# Reshaping a nanobody against an anti-sigma factor antagonist

The target is an anti-sigma factor antagonist from a Thermoleophilaceae bacterium, and the binder is a 123-residue nanobody.

Target sequence: MADGGMVGLEIEERDEVVIARLTGELDIAEATFTGEAIAAAVSTARLGLVVDCSKLEFIDSSGIAMLFSLARRLASRRQSMRVAADPEGPVARVLEIVEFERAAPVVAEPEAAITDIQSPPA

Starting nanobody: QVQLVESGGGLVQAGGSLRLSCAASESISSLLAMGWFRQAPGPEREFVATIFIGSGSPYYRNSVKGRFTISRDNAKNTVYLQMNNMKPEDTAVYYCAAGRKVSLFNPEGWSYWGQGTQVTVSS

Here is the predicted structure of the unmutated complex.
């Protein structure tokens, strides 16, 4: 079975922010399962979600759709979302082309994204 | 350090049901997730199911969806795996795992493990 196939997913929580770190390749074979696992981890009791794509090597339209779906879900629950991506990597390029920033901020550093969610503006 | 003790393994006929329990030595409320892996003769431990402790939300390997149900009882610091409509390919040693950070599907990304309980499904 393709569970745990070409994509790696590490999940942790830091002070009510869930961090989901993706590695490998995120495509149609694993996008739905990956999104469901992340959504399960970031229940309504959390401040928000950082999806760290900085080491993700490949993402296709199914993976992009999964990220948009997470952004819509968190927005409807008034939870913050950030996507981290290596600015010189292939995922950041795809996120720029599809204008993902309209759904949630895209940042270079996952640690800064965590801090932003934990420290709301004055 | 969290210690995990599995129970409930045994022999069951194909189509039958079995319920596994995993008791934690301390409160599970500080854990991100608890889950089950299994190991048949030969290959590595494979992911079966996880439950995220804060939300109670489960996540399942595709081949067990609809047949297995993972649940938690926070008061007893225990996680259960209800296994229905069992098949011979479910035969394995089942291991409970837990972590405050987890690499889903990768056994090496889970911090705490039980000793395992044998489940055998006869045809």
């Amino acid at each position: 079975m393709a569970d745990g196939g070409m994509v790696g997913l590490e999940i942790e929580e830091r002070d009510e922010v869930v961090i989901a770190r993706l590695t490998g390749e995120l495509d149609i074979a694993e996008a739905t399962f990956t999104g469901e696992a992340i959504a399960a981890a970031v229940s309504t009791a959390r401040l928000g979600l950082v999806v760290d794509c900085s080491k993700l090597e490949f993402i296709d339209s199914s993976g992009i759709a999964m990220l948009f779906s997470l952004a819509r879900r968190l927005a409807s629950r008034r939870q913050s979302m950030r996507v981290a991506a290596d600015p010189e990597g292939p995922v950041a390029r795809v996120l720029e082309i599809v204008e993902f920033e309209r759904a949630a901020p895209v940042v270079a550093e996952p640690e800064a994204a965590i801090t932003d969610i934990q420290s709301p503006p004055a | 350090q969290v210690q995990l003790v599995e129970s409930g393994g045994g022999l069951v006929q194909a189509g039958g049901s079995l319920r596994l329990s995993c008791a934690a030595s301390e409160s599970i409320s500080s854990l991100l997730a608890m889950g089950w892996f299994r190991q048949a003769p030969g290959p590595e431990r494979e992911f079966v199911a996880t439950i995220f402790i804060g939300s109670g939300s489960p996540y399942y390997r595709n081949s067990v969806k609809g047949r297995f149900t993972i649940s938690r009882d926070n008061a007893k610091n225990t996680v259960y795996l209800q296994m229905n409509n069992m098949k011979p390919e479910d035969t394995a040693v089942y291991y409970c795992a837990a972590g405050r950070k987890v690499s889903l599907f990768n056994p090496e990304g889970w911090s705490y493990w039980g000793q395992g309980t044998q489940v055998t499904v006869s045809s």

The site spans a target strand (Leu9 to Glu13), a helix face (Phe33, Glu36, Ala37, Ala40, Ala41) and the loop residues Ser43 and Arg46. The nanobody's CDR1 and CDR3 loops meet the strand, while CDR2 covers the helix. Numbering runs sequentially along each chain, without an antibody scheme.

All structures and binding outcomes here are computed predictions, not measurements. Each round mutates the nanobody and is compared with the best design so far.

## Round 1: p.Tyr59Glu and p.Val102Glu

How does this pair change affinity? It probably lowers it sharply, and no reliable pose emerges. Tyr59 lay against the target's Phe33, Glu36 and Ala37, while Val102 made a backbone hydrogen bond with target Ile11. Both glutamates would approach an already acidic surface, so repulsion is plausible. Neither is kept.

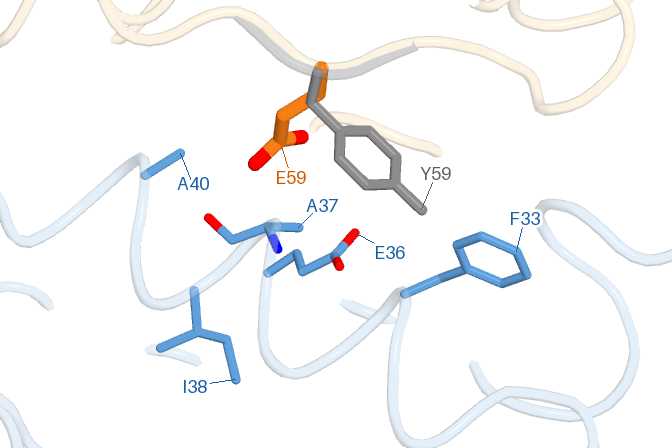
p.Tyr59Glu, overlaid on the earlier pose near target Phe33, Glu36 and Ala37, with the old side chain gray, the new one orange and target residues blue. Throughout, dashed lines are the polar contacts of just the one model drawn; only those that persist from model to model count as bonds in the text.

## Round 2: p.Ser55Asn

Better, worse or a tie? The prediction is a tie. Like serine, asparagine hydrogen-bonds to the backbone of target Ala40 and touches Ser43, so either small polar residue seems to serve. Ser55 stays.

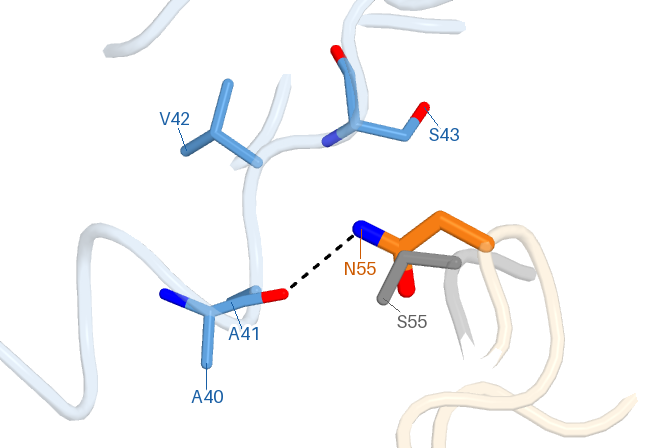
p.Ser55Asn beside target Ala40 and Ser43.

## Round 3: p.Ser57Gly

What happens to engagement with the target? It is predicted to strengthen. Serine rested on target Ala40, which glycine only grazes, and the binder's Lys101 loses its salt bridge to target Glu12. These contacts don't explain the gain, but Gly57 carries forward.

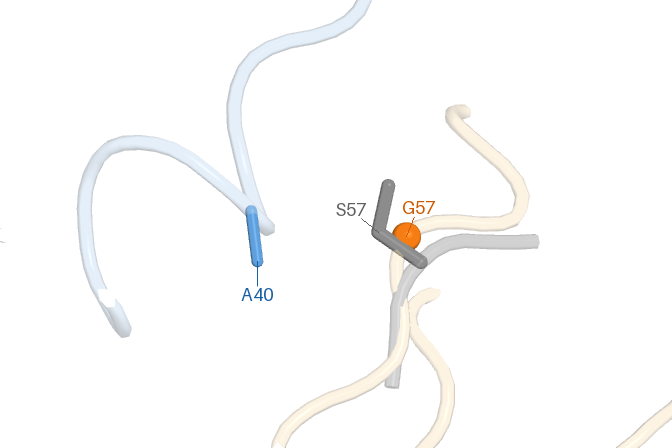
p.Ser57Gly beside target Ala40.

## Round 4: p.Leu32Val, p.Tyr59Ile and p.Leu104Val

Which way does affinity move? Probably up. Val32 retains leucine's contacts with target Ile11 and Glu12. Ile59 still covers the helix, without tyrosine's hydrogen bond to the Phe33 backbone. Val104 keeps the backbone bond to target Leu9 and now nestles against that residue.

Elsewhere, binder Gly57 gains a backbone bond to target Ala40, and binder Arg61 a salt bridge to target Asp3. Compact, branched side chains may seat better, though no single mutation can take the credit. All three carry forward.

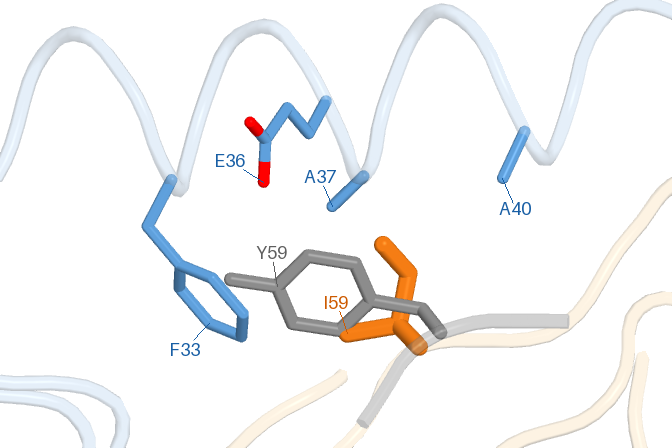
p.Tyr59Ile against target Phe33, Glu36 and Ala37.

## Round 5: p.Ile59Tyr, p.Val104Leu and p.Phe105Gly

Is this variant better, worse or level? Worse, by prediction. Leu104 holds valine's contacts, but Tyr59 misses target Glu36. Phe105 touched the target's Gly4, Leu9 and Phe33, whereas glycine makes no lasting contact. Lost hydrophobic cover is a likely contributor, and the set is dropped.

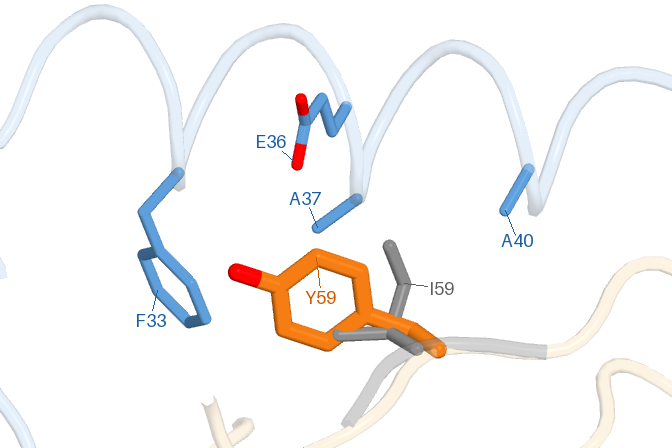
p.Ile59Tyr near target Phe33, Glu36 and Ala37.

## Round 6: p.Phe52Val, p.Gly56Leu and p.Phe105Lys

How does engagement respond? It weakens in the model. Val52 touches target Ala40 and Ala41 but no longer reaches Ile11. Leu56 loses glycine's faint contact with the target. Lys105 forms a salt bridge with target Glu30 and keeps Phe33, but gives up Gly4 and Leu9. The new charge pair apparently cannot offset the lost packing, and none is kept.

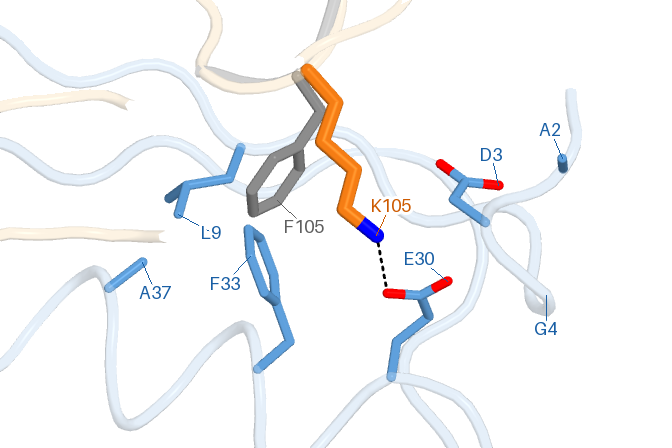
p.Phe105Lys near target Leu9, Glu30 and Phe33.

## Round 7: p.Phe52Arg, p.Lys101Glu and p.Val102Leu

What do these do to affinity? They probably cut it severely, leaving no dependable pose. Arginine would bring charge to the greasy patch of target Ile11, Ala40 and Ala41. Glu101 would face target Glu10 and Glu12, where lysine was complementary, and Leu102 alters a residue paired with the strand. Any could be responsible, and all are discarded.

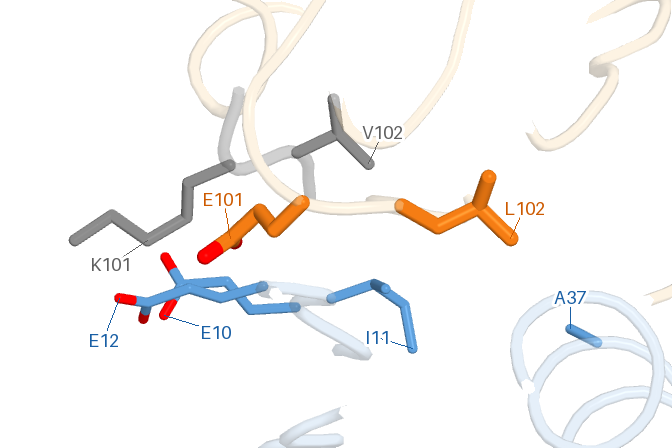
p.Lys101Glu and p.Val102Leu, overlaid on the earlier pose by target Glu10, Ile11 and Glu12.

## Round 8: p.Phe52Trp, p.Ile59Tyr and p.Val102Leu

Gain, loss or tie? A large predicted loss, with no trustworthy placement. Larger rings at 52 and 59 may crowd the target's helix, and Leu102 may disturb the pairing with its Ile11. The best design so far stands.

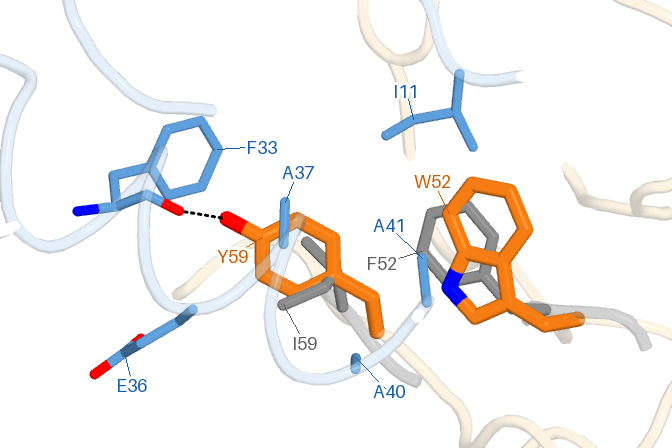
p.Phe52Trp and p.Ile59Tyr near target Ile11, Phe33 and Ala40.

## Round 9: p.Phe52Leu

How does this affect engagement? It is expected to weaken greatly. Leucine still touches target Ile11, Ala40 and Ala41, though binder Gly57 loses its backbone bond and Ile59 slips off target Glu36. Phenylalanine's flat ring may fill this patch more closely, so it stays.

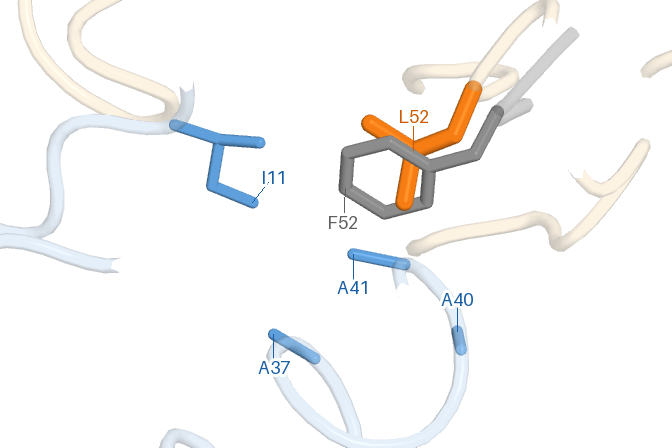
p.Phe52Leu among target Ile11, Ala40 and Ala41.

## Round 10: p.Ile59Tyr and p.Val104Ile

Does affinity rise, fall or hold? It probably falls. Tyr59 regains its hydrogen bond to the backbone of target Phe33, and Ile104 adds contact with target Ile11. However, the binder's Gly57 backbone bond and Arg61 salt bridge both disappear. The larger residues may shift how the nanobody sits, and neither is kept.

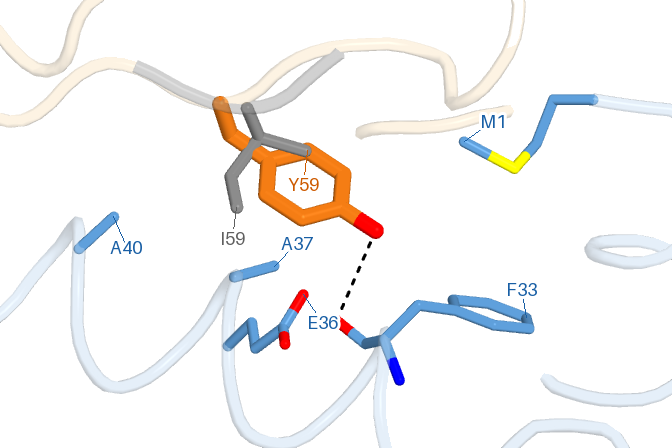
p.Ile59Tyr near target Met1, Phe33, Glu36 and Ala37.

## Round 11: p.Val32Lys and p.Val102Leu

Where does this pair rank? Far lower in predicted binding, without a credible pose. Lysine might suit target Glu12, but Val32 also covered hydrophobic Ile11. Leu102 recurs from other variants that lost their pose, so the cause is unresolved. Both valines stay.

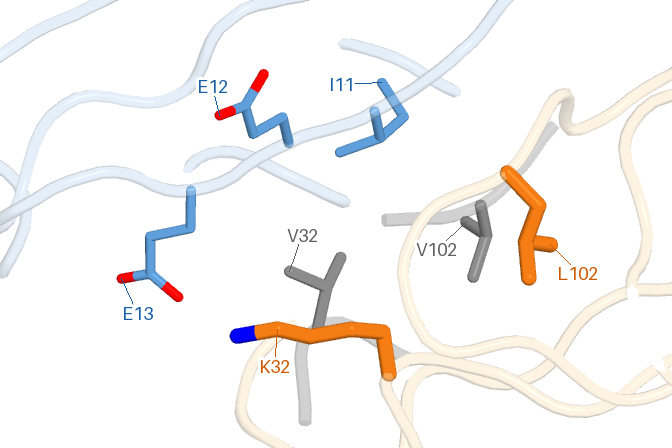
p.Val102Leu and p.Val32Lys along target Ile11, Glu12 and Glu13.

## Round 12: p.Gly56Phe and p.Val102Asp

What becomes of engagement? The prediction is a steep drop, and the placement is uncertain. Gly56 only skimmed target Ala40 and Ser43, and a ring may not fit this loop. Asp102 would put negative charge beside the target's acidic strand. Both are dropped.

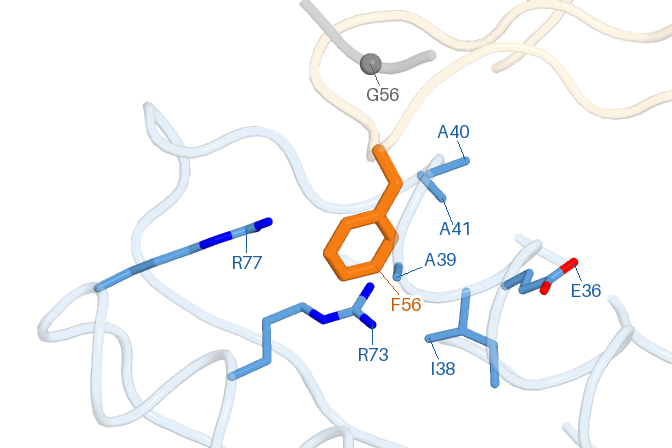
p.Gly56Phe, overlaid on the earlier pose near target Ala39, Ala40 and Arg77.

## Round 13: p.Val32Tyr and p.Lys101Asn

How does affinity fare? It probably drops a long way, with no convincing pose. Tyrosine may be too bulky for valine's place over target Ile11 and Glu12, while asparagine removes the positive charge beside Glu10 and Glu12. Neither carries forward.

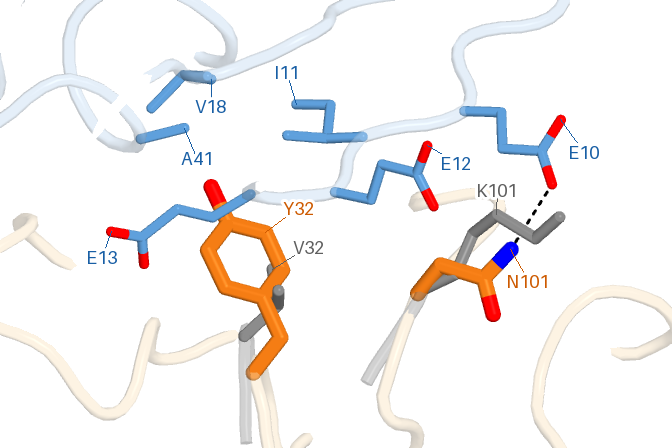
p.Val32Tyr and p.Lys101Asn near target Glu10, Ile11 and Glu12.

## Round 14: p.Ile59Trp

Better, worse or even? Much worse, the model predicts. Tryptophan touches the same target residues as isoleucine, Phe33, Glu36 and Ala37, so contacts alone don't explain it. The broad ring may sit poorly on this helix. Ile59 stays.

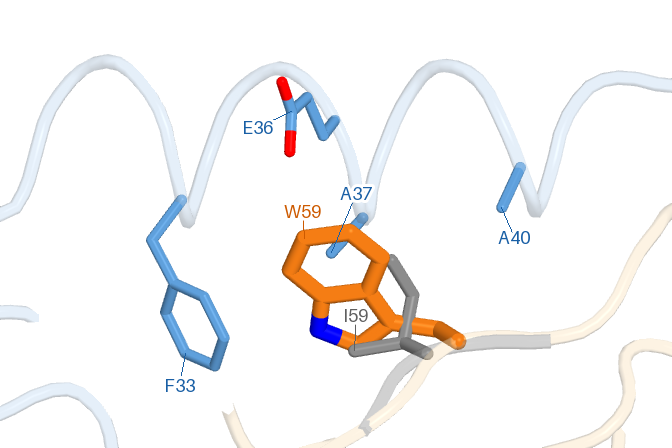
p.Ile59Trp against target Phe33, Glu36 and Ala37.

## Round 15: p.Phe52Tyr

How does an added hydroxyl change engagement? Predicted engagement weakens. Tyrosine preserves the contacts with target Ile11, Ala40 and Ala41 and adds a hydrogen bond to the Ala37 backbone. Burying a polar group may cost more than that bond returns, and phenylalanine is retained.

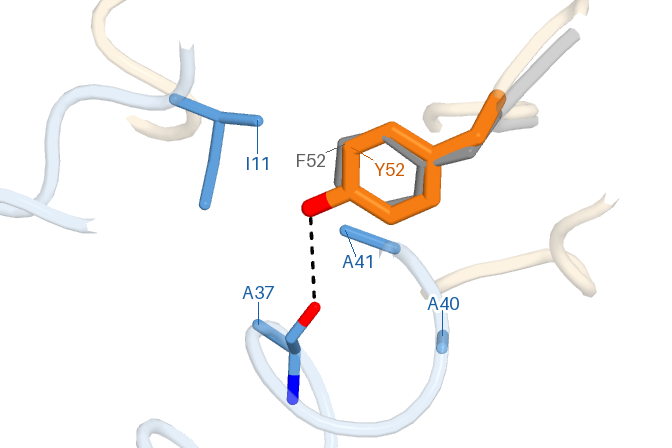
p.Phe52Tyr among target Ile11, Ala37, Ala40 and Ala41.

## Round 16: p.Phe52Trp

What does this mutation alone do to affinity? It probably lowers it drastically, and no reliable pose remains. The space between target Ile11 and the helix alanines seems too tight for tryptophan, which could be enough to explain round 8. Phe52 stays.

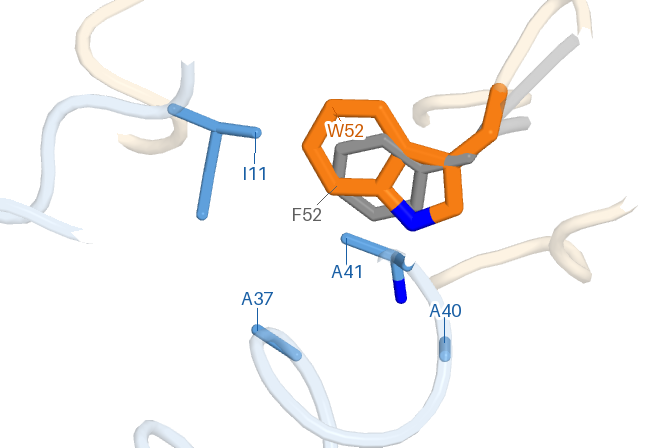
p.Phe52Trp near target Ile11, Ala40 and Ala41.

## Round 17: p.Gly57Val and p.Phe105Ile

Is this pair better, worse or tied? Better, by prediction. Val57 trades glycine's backbone bond for packing against target Ala40. Ile105 keeps target Phe33 while releasing Gly4 and Leu9. Binder Val104 now reaches Phe33 too, and Ser55 bonds to the Ala40 backbone again, though Ile59 leaves Glu36. Snugger hydrophobic packing may explain the gain, which belongs to the pair. Both are kept.

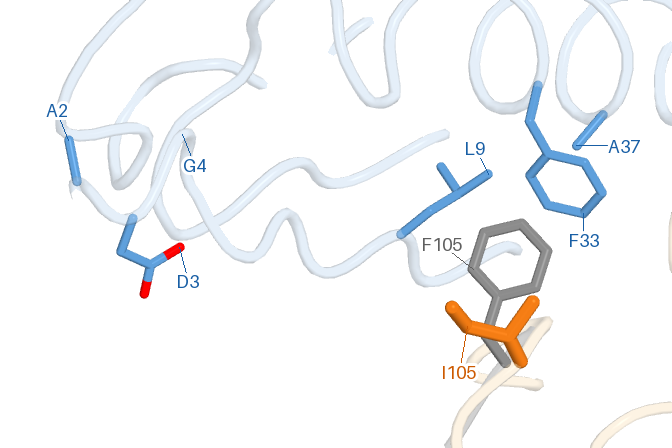
p.Phe105Ile near target Gly4, Leu9 and Phe33.

## The resulting design

The round 17 design is the overall best, with a confidently modelled interface and far better predicted binding than the start. It carries p.Leu32Val, p.Ser57Val, p.Tyr59Ile, p.Leu104Val and p.Phe105Ile.

Final nanobody: QVQLVESGGGLVQAGGSLRLSCAASESISSLVAMGWFRQAPGPEREFVATIFIGSGVPIYRNSVKGRFTISRDNAKNTVYLQMNNMKPEDTAVYYCAAGRKVSVINPEGWSYWGQGTQVTVSS

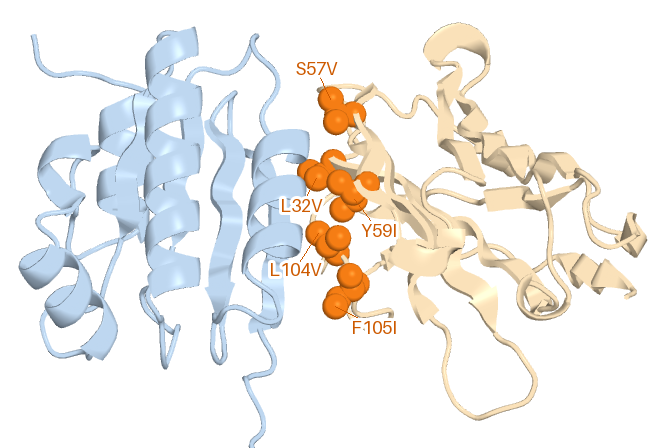
The final complex, with the target pale blue, the binder pale orange and side chains that differ from the start as orange spheres.

## What this target wants

The predictions favor a close hydrophobic fit across strand and helix. Binder Phe52 gives the clearest lesson: it spans target Ile11, Ala40 and Ala41, and leucine, tyrosine and tryptophan each do worse as lone replacements. Around it, compact branched residues are favored, with Val32 on target Ile11, Val57 on Ala40, and Ile59, Val104 and Ile105 joining framework Phe47 around target Phe33.

Binder Val102 and Val104 anchor the strand through backbone bonds to target Ile11 and Leu9. Every variant replacing Val102 loses its pose, although each carries other mutations too. Polar contacts complete the interface: serine or asparagine at binder position 55, Lys101 beside target Glu10 and Glu12, and Lys65 paired with target Glu36.

The predictions argue against tryptophan at 52 or 59 and, less directly, against acidic residues facing the target's glutamates, bulk at 32 or 56, and glycine or lysine at 105. An extra hydrogen bond or salt bridge does not by itself improve predicted binding here.